# Designing a minibinder for a DjlA domain protein

The target is the co-chaperone DjlA N-terminal domain-containing protein from *Candidatus* Marinimicrobia.

Target sequence: MLIKYERAEDAFLAVAWAIVVADRVGSALERNFMHADVKSIALFNDYTEEEYSNMVGAMYMKANQTFLDESGVLIDERVLEMIAAVNDCLNSEDCLEVYRMAVGIACVDELCKEEIELLALLQSGLNIGETDAIEAHKEFKYMI

Starting binder sequence: DEYLRRAFKRQLILIKELTLAFGEGDKEKTNEILEEGEKLYKDIKDYMERTGNKDKVKKRALERFKKLLKYYAERN

The predicted pose of the binder on its target:
Amino acid sequence: MLIKYERAEDAFLAVAWAIVVADRVGSALERNFMHADVKSIALFNDYTEEEYSNMVGAMYMKANQTFLDESGVLIDERVLEMIAAVNDCLNSEDCLEVYRMAVGIACVDELCKEEIELLALLQSGLNIGETDAIEAHKEFKYMI
Amino acid sequence: DEYLRRAFKRQLILIKELTLAFGEGDKEKTNEILEEGEKLYKDIKDYMERTGNKDKVKKRALERFKKLLKYYAERN
Repeated sequence: MLIKYERAEDAFLAVAWAIVVADRVGSALERNFMHADVKSIALFNDYTEEEYSNMVGAMYMKANQTFLDESGVLIDERVLEMIAAVNDCLNSEDCLEVYRMAVGIACVDELCKEEIELLALLQSGLNIGETDAIEAHKEFKYMI
Repeated sequence: DEYLRRAFKRQLILIKELTLAFGEGDKEKTNEILEEGEKLYKDIKDYMERTGNKDKVKKRALERFKKLLKYYAERN
């Protein structure tokens, strides 16, 4: 299956969706925070609430059909294809930005094993250097 | 810097409380948290300016907090 994102918005929403569904339980905190964090990004500034809601709904429908098995679990092979498509769609600056967004969503609540693994795949597939990854995590973590 | 450590820890707590209160539709509690958040934002910003702290990661975290407060205020 070839996955392609035509717009940066779609790539950002796909990553945000993947983080939210990764723990298979779907924390209400993560879902609600995801919308606040995504809508705060300049890329989404010019959409009305209805336009944003429709865009999210359409993306979620396609993503649920493409990336989840019948039990609602992310299919590993599809996740790798999704990350490759995100990397093909975004320039390196936007890859760092989508990674920072993903870290924020995952870290708003307690990190689970699945979210840790997904962040590692995103770091590798989006070519995020160790320094940039450390700084992204510190942005949302209490400073030592 | 013990002040900044405590302040950013409080910032994270407020983000969680704000998200939950807003999601429950509790407008009064949401406003209370927004008021505390705006005060905290200003206190951290002023402190960093007074002390000459130019840490880019802390500045980015602080600005993201402000954007989140704005998001919820506009929709509450």

Every structure and outcome described here is computed, and none comes from measurement.

## 1. p.Arg60Trp

The binder replacement p.Arg60Trp gives much lower predicted affinity than the parent sequence, meaning the best design so far, here the starting one. In binder helix 3, Arg60 lies against target Arg100 and Glu139. Tryptophan would remove the repulsion between the arginines, but the mutant cannot be placed reliably on the target, so the cause of the loss is unclear.

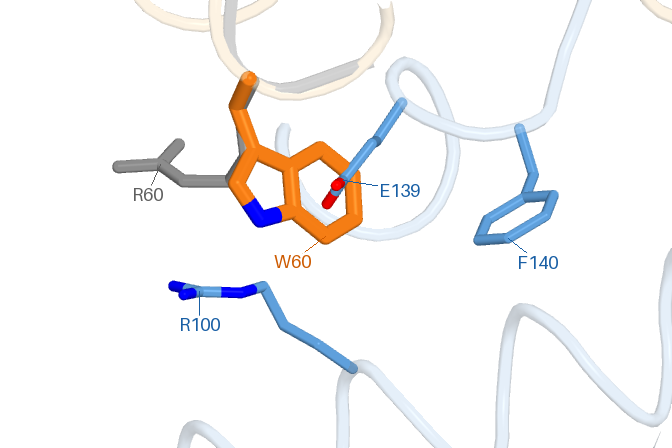
The p.Arg60Trp mutant is overlaid on the parent pose, with the old side chain gray, the new one orange, and target Arg100, Glu139 and Phe140 blue. These views use one predicted model apiece and draw its polar contacts as dashes; the text goes by what most predictions agree on, which may be fewer bonds.

## 2. p.Phe8His

With p.Phe8His, predicted affinity is essentially unchanged. Phe8, in binder helix 1, only grazes target Tyr142, while histidine rests against target Ile144. One peripheral contact appears to substitute for another, and the parent sequence is retained.

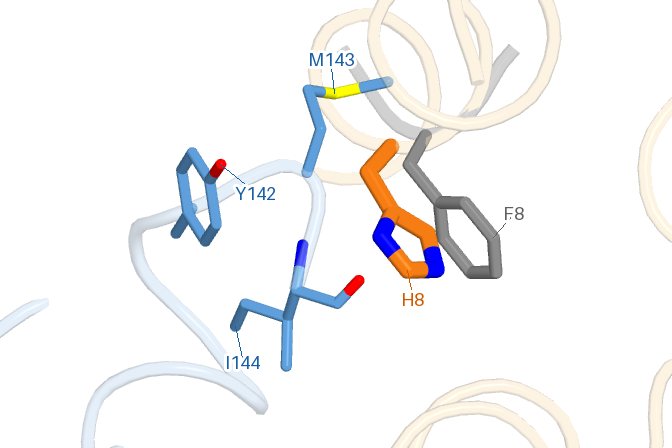
The p.Phe8His replacement is shown beside target Tyr142, Met143 and Ile144.

## 3. p.Arg6Gln + p.Leu68Glu

The mutant p.Arg6Gln + p.Leu68Glu has far lower predicted affinity and no dependable binding mode. Binder Arg6, in helix 1, makes no lasting target contact, whereas Leu68, in helix 3, covers target Phe33 and Ala36. A carboxylate on this nonpolar patch is the likelier cause, although the replacements are not tested separately.

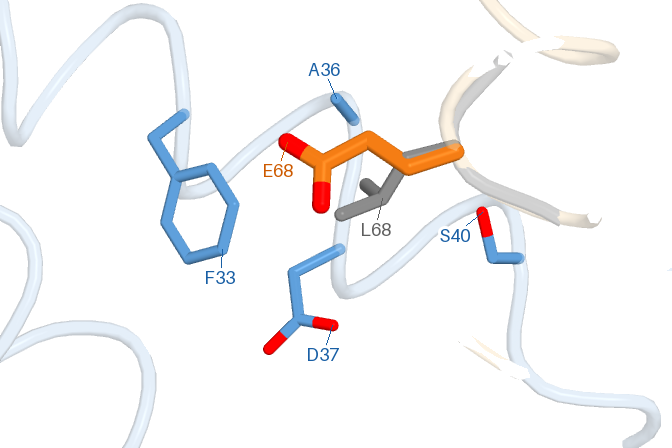
The p.Leu68Glu replacement is overlaid on the parent pose near target Phe33, Ala36, Asp37 and Ser40.

## 4. p.Leu12Phe + p.Arg60Trp + p.Tyr72Phe

For p.Leu12Phe + p.Arg60Trp + p.Tyr72Phe, predicted affinity is much higher, and this mutant becomes the parent sequence. In binder helix 1, Phe12 keeps leucine's light contact with target Phe140 and also brushes target Cys107. Trp60 lies against target Arg100 and Glu139, as arginine does, and reaches target Glu135, which gains a salt bridge to binder Lys56. Phe72, in helix 3, preserves tyrosine's contact with target Ala36.

The broad indole of Trp60 may suit the aliphatic stems of these charged target residues. Yet the same replacement alone is harmful in mutant 1, so its effect seems to depend on its companions, and no single change can take the credit.

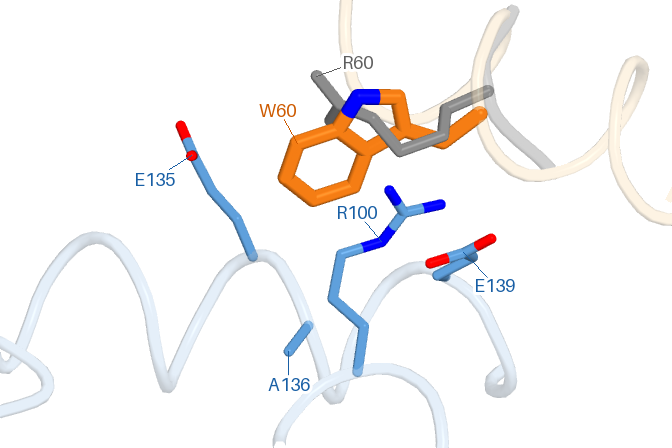
The p.Arg60Trp replacement is shown among target Arg100, Glu135, Ala136 and Glu139.

## 5. p.Phe72Met

Introducing p.Phe72Met lowers predicted affinity sharply. The ring of binder Phe72 sits over target Ala36, and with methionine no well-defined complex emerges. A flexible chain may cover the small alanine less effectively than a rigid, flat ring.

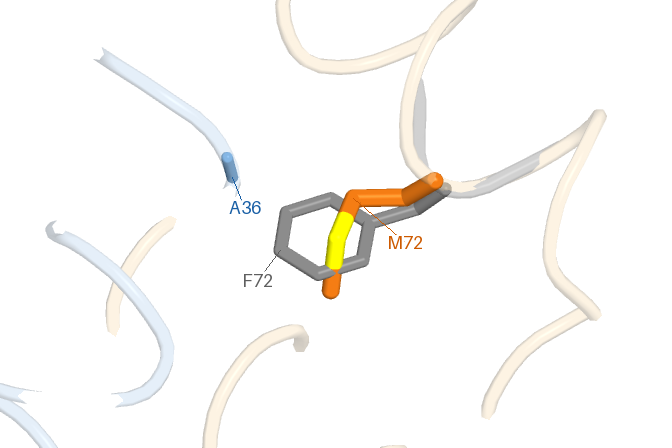
The p.Phe72Met mutant is superimposed on the parent pose at target Ala36.

## 6. p.Phe72Ile

Predicted affinity for p.Phe72Ile is far below that of the parent sequence, and the binder's placement becomes uncertain. Isoleucine is hydrophobic but short and β-branched, and may not reach target Ala36 as Phe72 does. Since tyrosine and phenylalanine both make this contact, aromatic shape seems to matter beyond hydrophobicity.

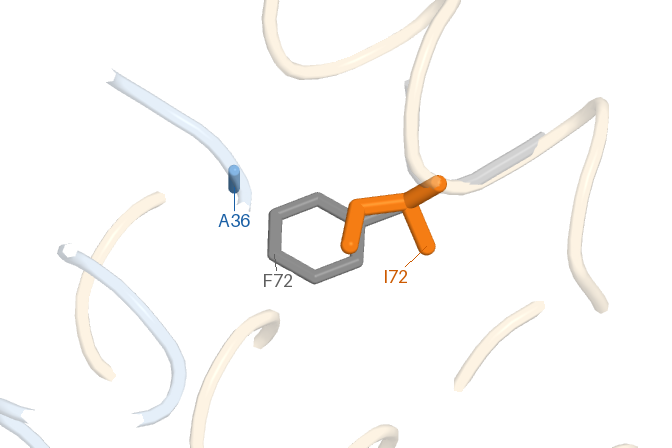
The p.Phe72Ile mutant is overlaid on the parent pose beside target Ala36.

## 7. p.Phe8Arg + p.Ala61Lys

Together, p.Phe8Arg + p.Ala61Lys give much lower predicted affinity. In the parent sequence, Phe8 skims target Tyr142 and Ala61, in helix 3, fits against target Glu139. Lysine might complement that glutamate's charge but probably lacks room. With two changes and no trustworthy pose, the cause remains unresolved.

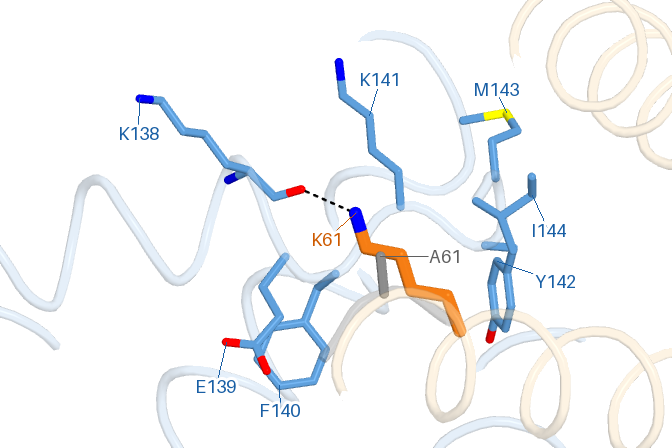
The p.Ala61Lys replacement is shown with the target segment from Lys138 to Ile144.

## 8. p.Tyr71Trp

The replacement p.Tyr71Trp makes predicted affinity far lower. Tyr71, in binder helix 3, lies along target His35, Ala36 and Lys39, while the mutant has no reliable docking arrangement. The larger indole may fit this surface poorly, or the tyrosine hydroxyl may be missed.

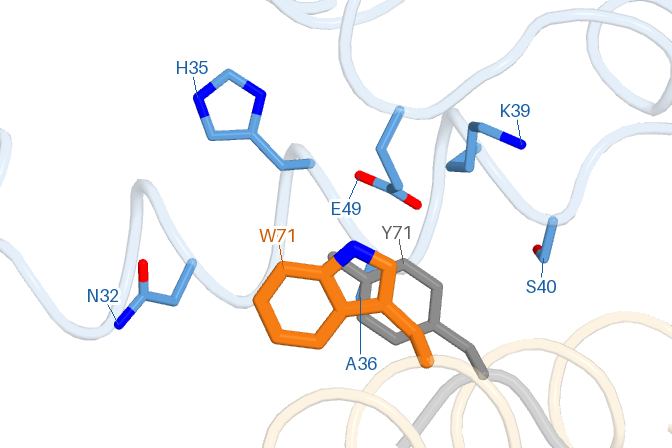
The p.Tyr71Trp replacement is shown near target His35, Ala36, Lys39 and Glu49.

## 9. p.Val57Asp

With p.Val57Asp, predicted affinity falls steeply. Val57, in binder helix 3, nestles among target Glu135, Lys138 and Glu139, presumably against their methylene groups. The mutant's pose is unresolved, but aspartate would remove nonpolar surface and bring negative charge close to both glutamates.

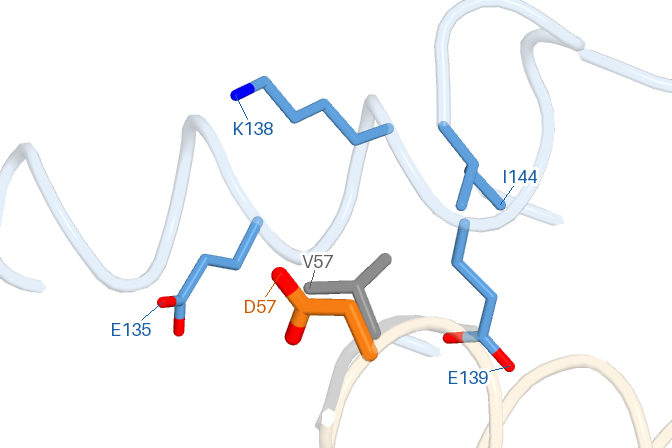
The p.Val57Asp mutant is laid over the parent pose near target Glu135, Lys138 and Glu139.

## 10. p.Phe8His

In the current background, p.Phe8His gives higher predicted affinity and is carried into the parent sequence. Where Phe8 only brushes target Tyr142, His8 lies against target Glu139 and hydrogen-bonds to its backbone, which a phenyl ring cannot do. Binder Phe12, Lys16 and Lys56 also settle against target Cys107, Leu29 and Glu135, respectively.

The same replacement is neutral in mutant 2. The changes inherited from mutant 4 may position helix 1 so that histidine can reach its partner.

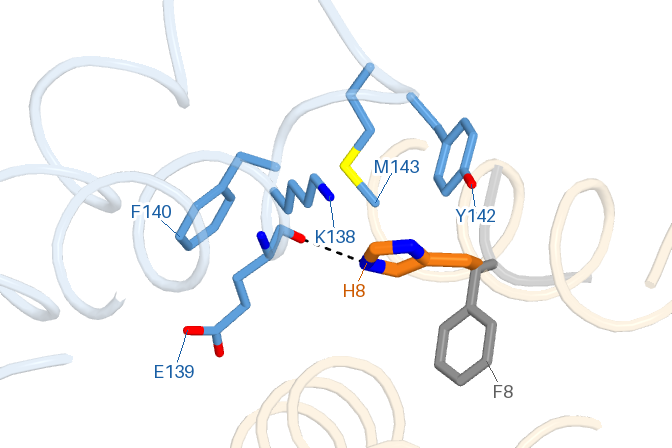
The p.Phe8His replacement is shown with target Lys138, Glu139, Phe140, Tyr142 and Met143.

## 11. p.Arg64Trp

Predicted affinity is much lower for p.Arg64Trp, which yields no credible complex. Arg64, in binder helix 3, forms salt bridges with target Asp37 and Glu139 and rests on target Phe140. It also hydrogen-bonds to the backbone of target Arg100, despite their like charges. Tryptophan offers bulk without charge and presumably cannot sustain this network.

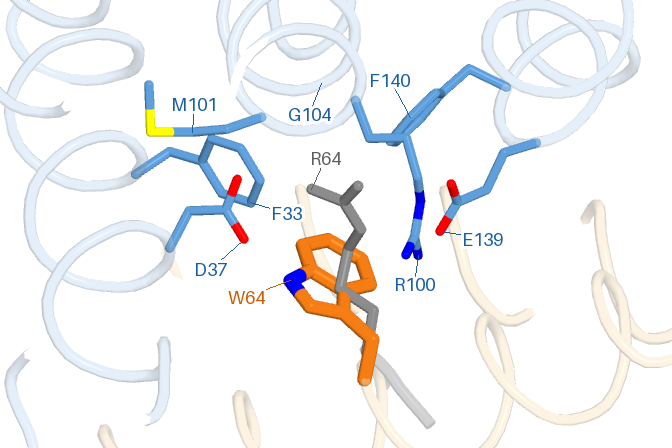
The p.Arg64Trp mutant is overlaid on the parent pose among target Asp37, Arg100, Glu139 and Phe140.

## 12. p.Lys9Ile + p.Trp60Arg

The pair p.Lys9Ile + p.Trp60Arg lowers predicted affinity. In binder helix 1, Ile9 loses lysine's contact with target Tyr142. Arg60 gains a salt bridge to target Glu139, but gives up tryptophan's contacts with target Leu96 and Glu135 and puts positive charge beside target Arg100. Binder Lys56 also loses its packing against target Glu135. These costs apparently outweigh the new bridge, though they cannot be divided between the replacements.

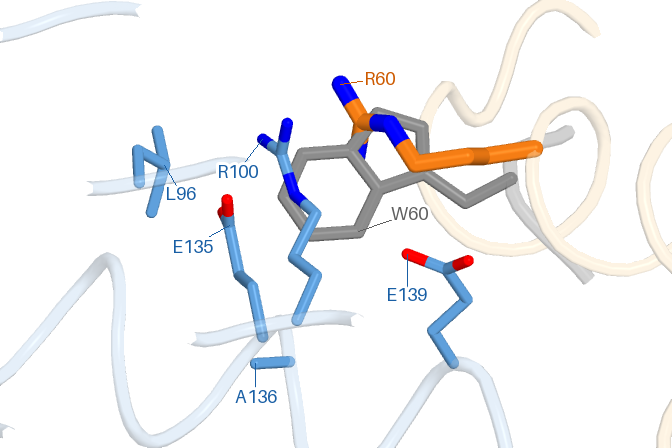
The p.Trp60Arg replacement is shown with target Leu96, Arg100, Glu135 and Glu139.

## 13. p.Gln11Trp + p.Val57Asp + p.Arg64Val

Combining p.Gln11Trp + p.Val57Asp + p.Arg64Val leaves predicted affinity far lower and the binding mode undefined. Gln11, in binder helix 1, has no persistent target contact. Asp57 is already unfavorable alone in mutant 9, and Val64 cannot reproduce arginine's salt bridges to target Asp37 and Glu139. Either could explain the loss, and the effect of Trp11 is unknown.

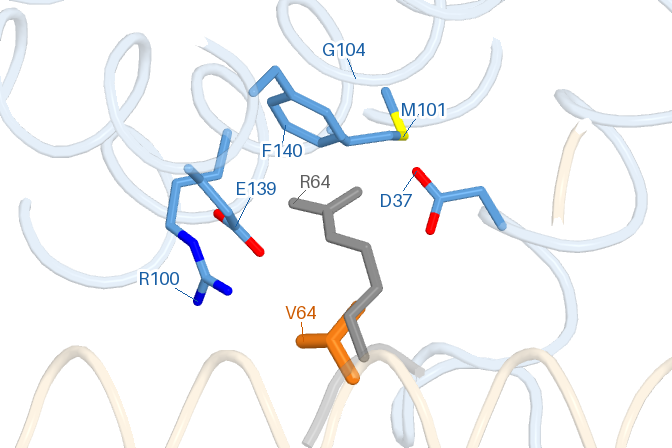
The p.Arg64Val replacement is superimposed on the parent pose near target Asp37, Arg100, Glu139 and Phe140.

## 14. p.Val57Ala + p.Arg64Tyr

For p.Val57Ala + p.Arg64Tyr, predicted affinity is much lower, with no secure placement of the binder. Ala57 would offer less surface than valine to target Glu135, Lys138 and Glu139. Tyr64 could donate a hydrogen bond but lacks arginine's charge for target Asp37 and Glu139. Both changes may contribute.

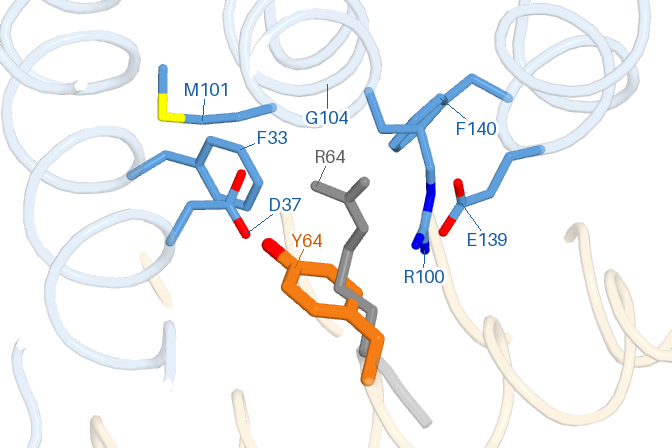
The p.Arg64Tyr replacement is overlaid on the parent pose near target Phe33, Asp37, Glu139 and Phe140.

## 15. p.Arg64Asn

On its own, p.Arg64Asn gives far lower predicted affinity and an uncertain pose. Asparagine is polar but neutral, and probably too short to span target Asp37 and Glu139 as Arg64 does. Taken together, the mutants at this position suggest a need for both reach and positive charge.

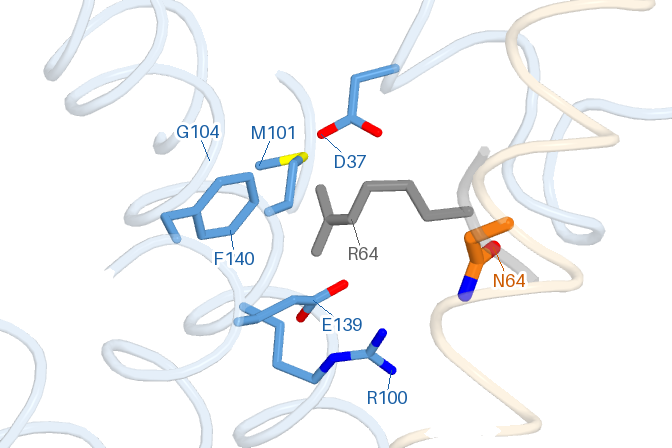
The p.Arg64Asn mutant is laid over the parent pose beside target Asp37, Arg100, Glu139 and Phe140.

## 16. p.Leu20Ser + p.Lys67Arg

With p.Leu20Ser + p.Lys67Arg, predicted affinity is higher, and both replacements enter the parent sequence. Lys67, in binder helix 3, scarcely reaches target Ser40, whereas Arg67 lies against it and hydrogen-bonds to it. Arg67 also engages target Asp37 through a salt bridge and a backbone hydrogen bond. In helix 1, Ser20 retains only a trace of leucine's contact with target Leu29.

Elsewhere, binder Lys9 gains contact with target Met143, while binder Phe12, Lys16 and Tyr71 draw back from target Cys107, Leu29 and His35, respectively. The new guanidinium network plausibly outweighs the lost packing, but neither replacement is tested alone.

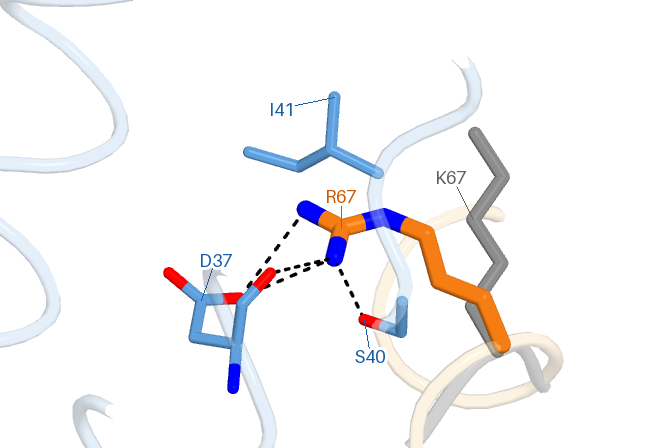
The p.Lys67Arg replacement is shown beside target Asp37, Ser40 and Ile41.

## 17. p.Ile13Tyr

The replacement p.Ile13Tyr leaves predicted affinity about the same and is not adopted. Neither side chain at this helix 1 position consistently meets the target, which probably explains the tolerance. Binder Lys9 loses contact with target Met143 at no evident cost.

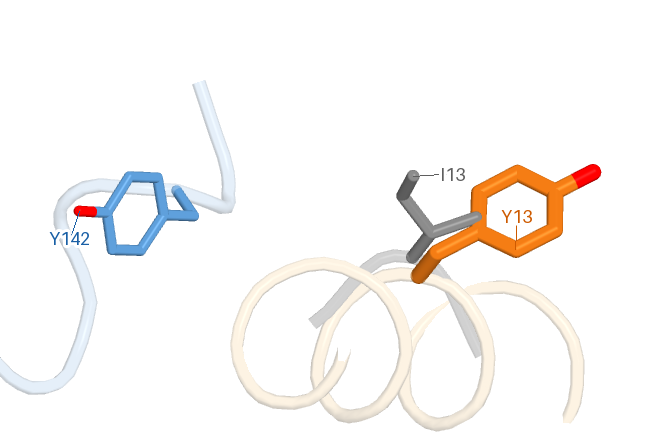
The p.Ile13Tyr replacement is shown with target Tyr142.

## 18. p.Trp60Asn

Predicted affinity is lower with p.Trp60Asn, so the parent sequence stands. Binder Trp60 spreads across target Leu96, Arg100, Glu135 and Ala136. Of these, asparagine keeps only Arg100, although it also touches and hydrogen-bonds to target Glu139. Binder Lys56 loses its salt bridge to target Asp132. As in mutant 12, broad coverage seems more valuable in this background than an added polar bond.

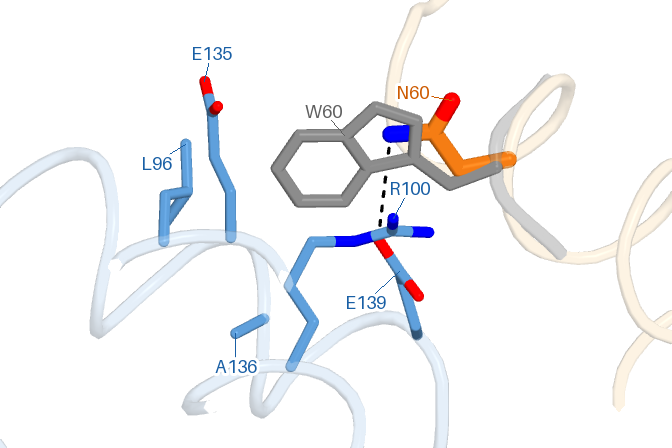
The p.Trp60Asn replacement is shown among target Leu96, Arg100, Glu135, Ala136 and Glu139.

## The resulting design

Mutant 16 is the best design overall, with much higher predicted affinity than the start and a confidently modelled interface. It carries p.Phe8His + p.Leu12Phe + p.Leu20Ser + p.Arg60Trp + p.Lys67Arg + p.Tyr72Phe.

Final binder sequence: DEYLRRAHKRQFILIKELTSAFGEGDKEKTNEILEEGEKLYKDIKDYMERTGNKDKVKKWALERFKRLLKYFAERN

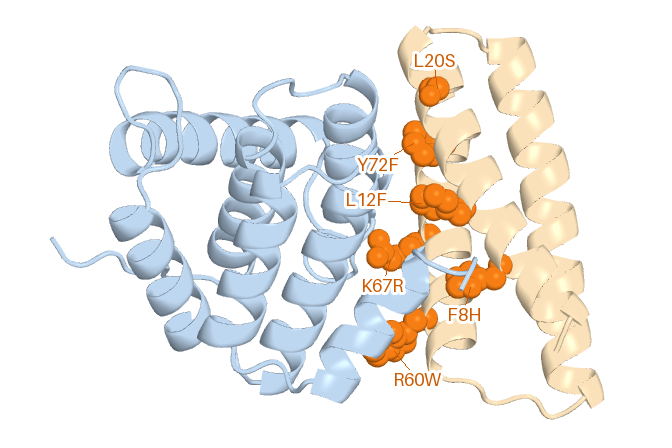
The final complex has the target in pale blue, the binder in pale orange, and side chains that differ from the start as orange spheres.

## What the target wants from a binder

The predictions favor a positively charged center on binder helix 3, with Arg64 bridging target Asp37 and Glu139 and Arg67 engaging target Asp37 and Ser40. Farther out, Lys56 pairs with target Asp132 and Glu135, and Arg75 with target Glu49, although neither binder position is varied.

Around this center, they favor closely fitted nonpolar and aromatic side chains. Binder Leu68, Tyr71 and Phe72 cover the target helix around Ala36, while binder Val57 and Trp60 lie near target Glu135. On helix 1, His8 bonds to the backbone of target Glu139, Phe12 meets target Val108 and Phe140, and the unvaried Ile15 and Thr19 cover target Phe33. Trp60 and His8 are favored only alongside other replacements, so a change that disappoints alone can merit a second test.

The predictions argue against replacing binder Arg64 with a neutral residue, putting an acid at position 57, enlarging Tyr71 to tryptophan or removing the ring at position 72. Less certainly, since each comes with another change, they also disfavor an acid at position 68 and a long side chain at position 61.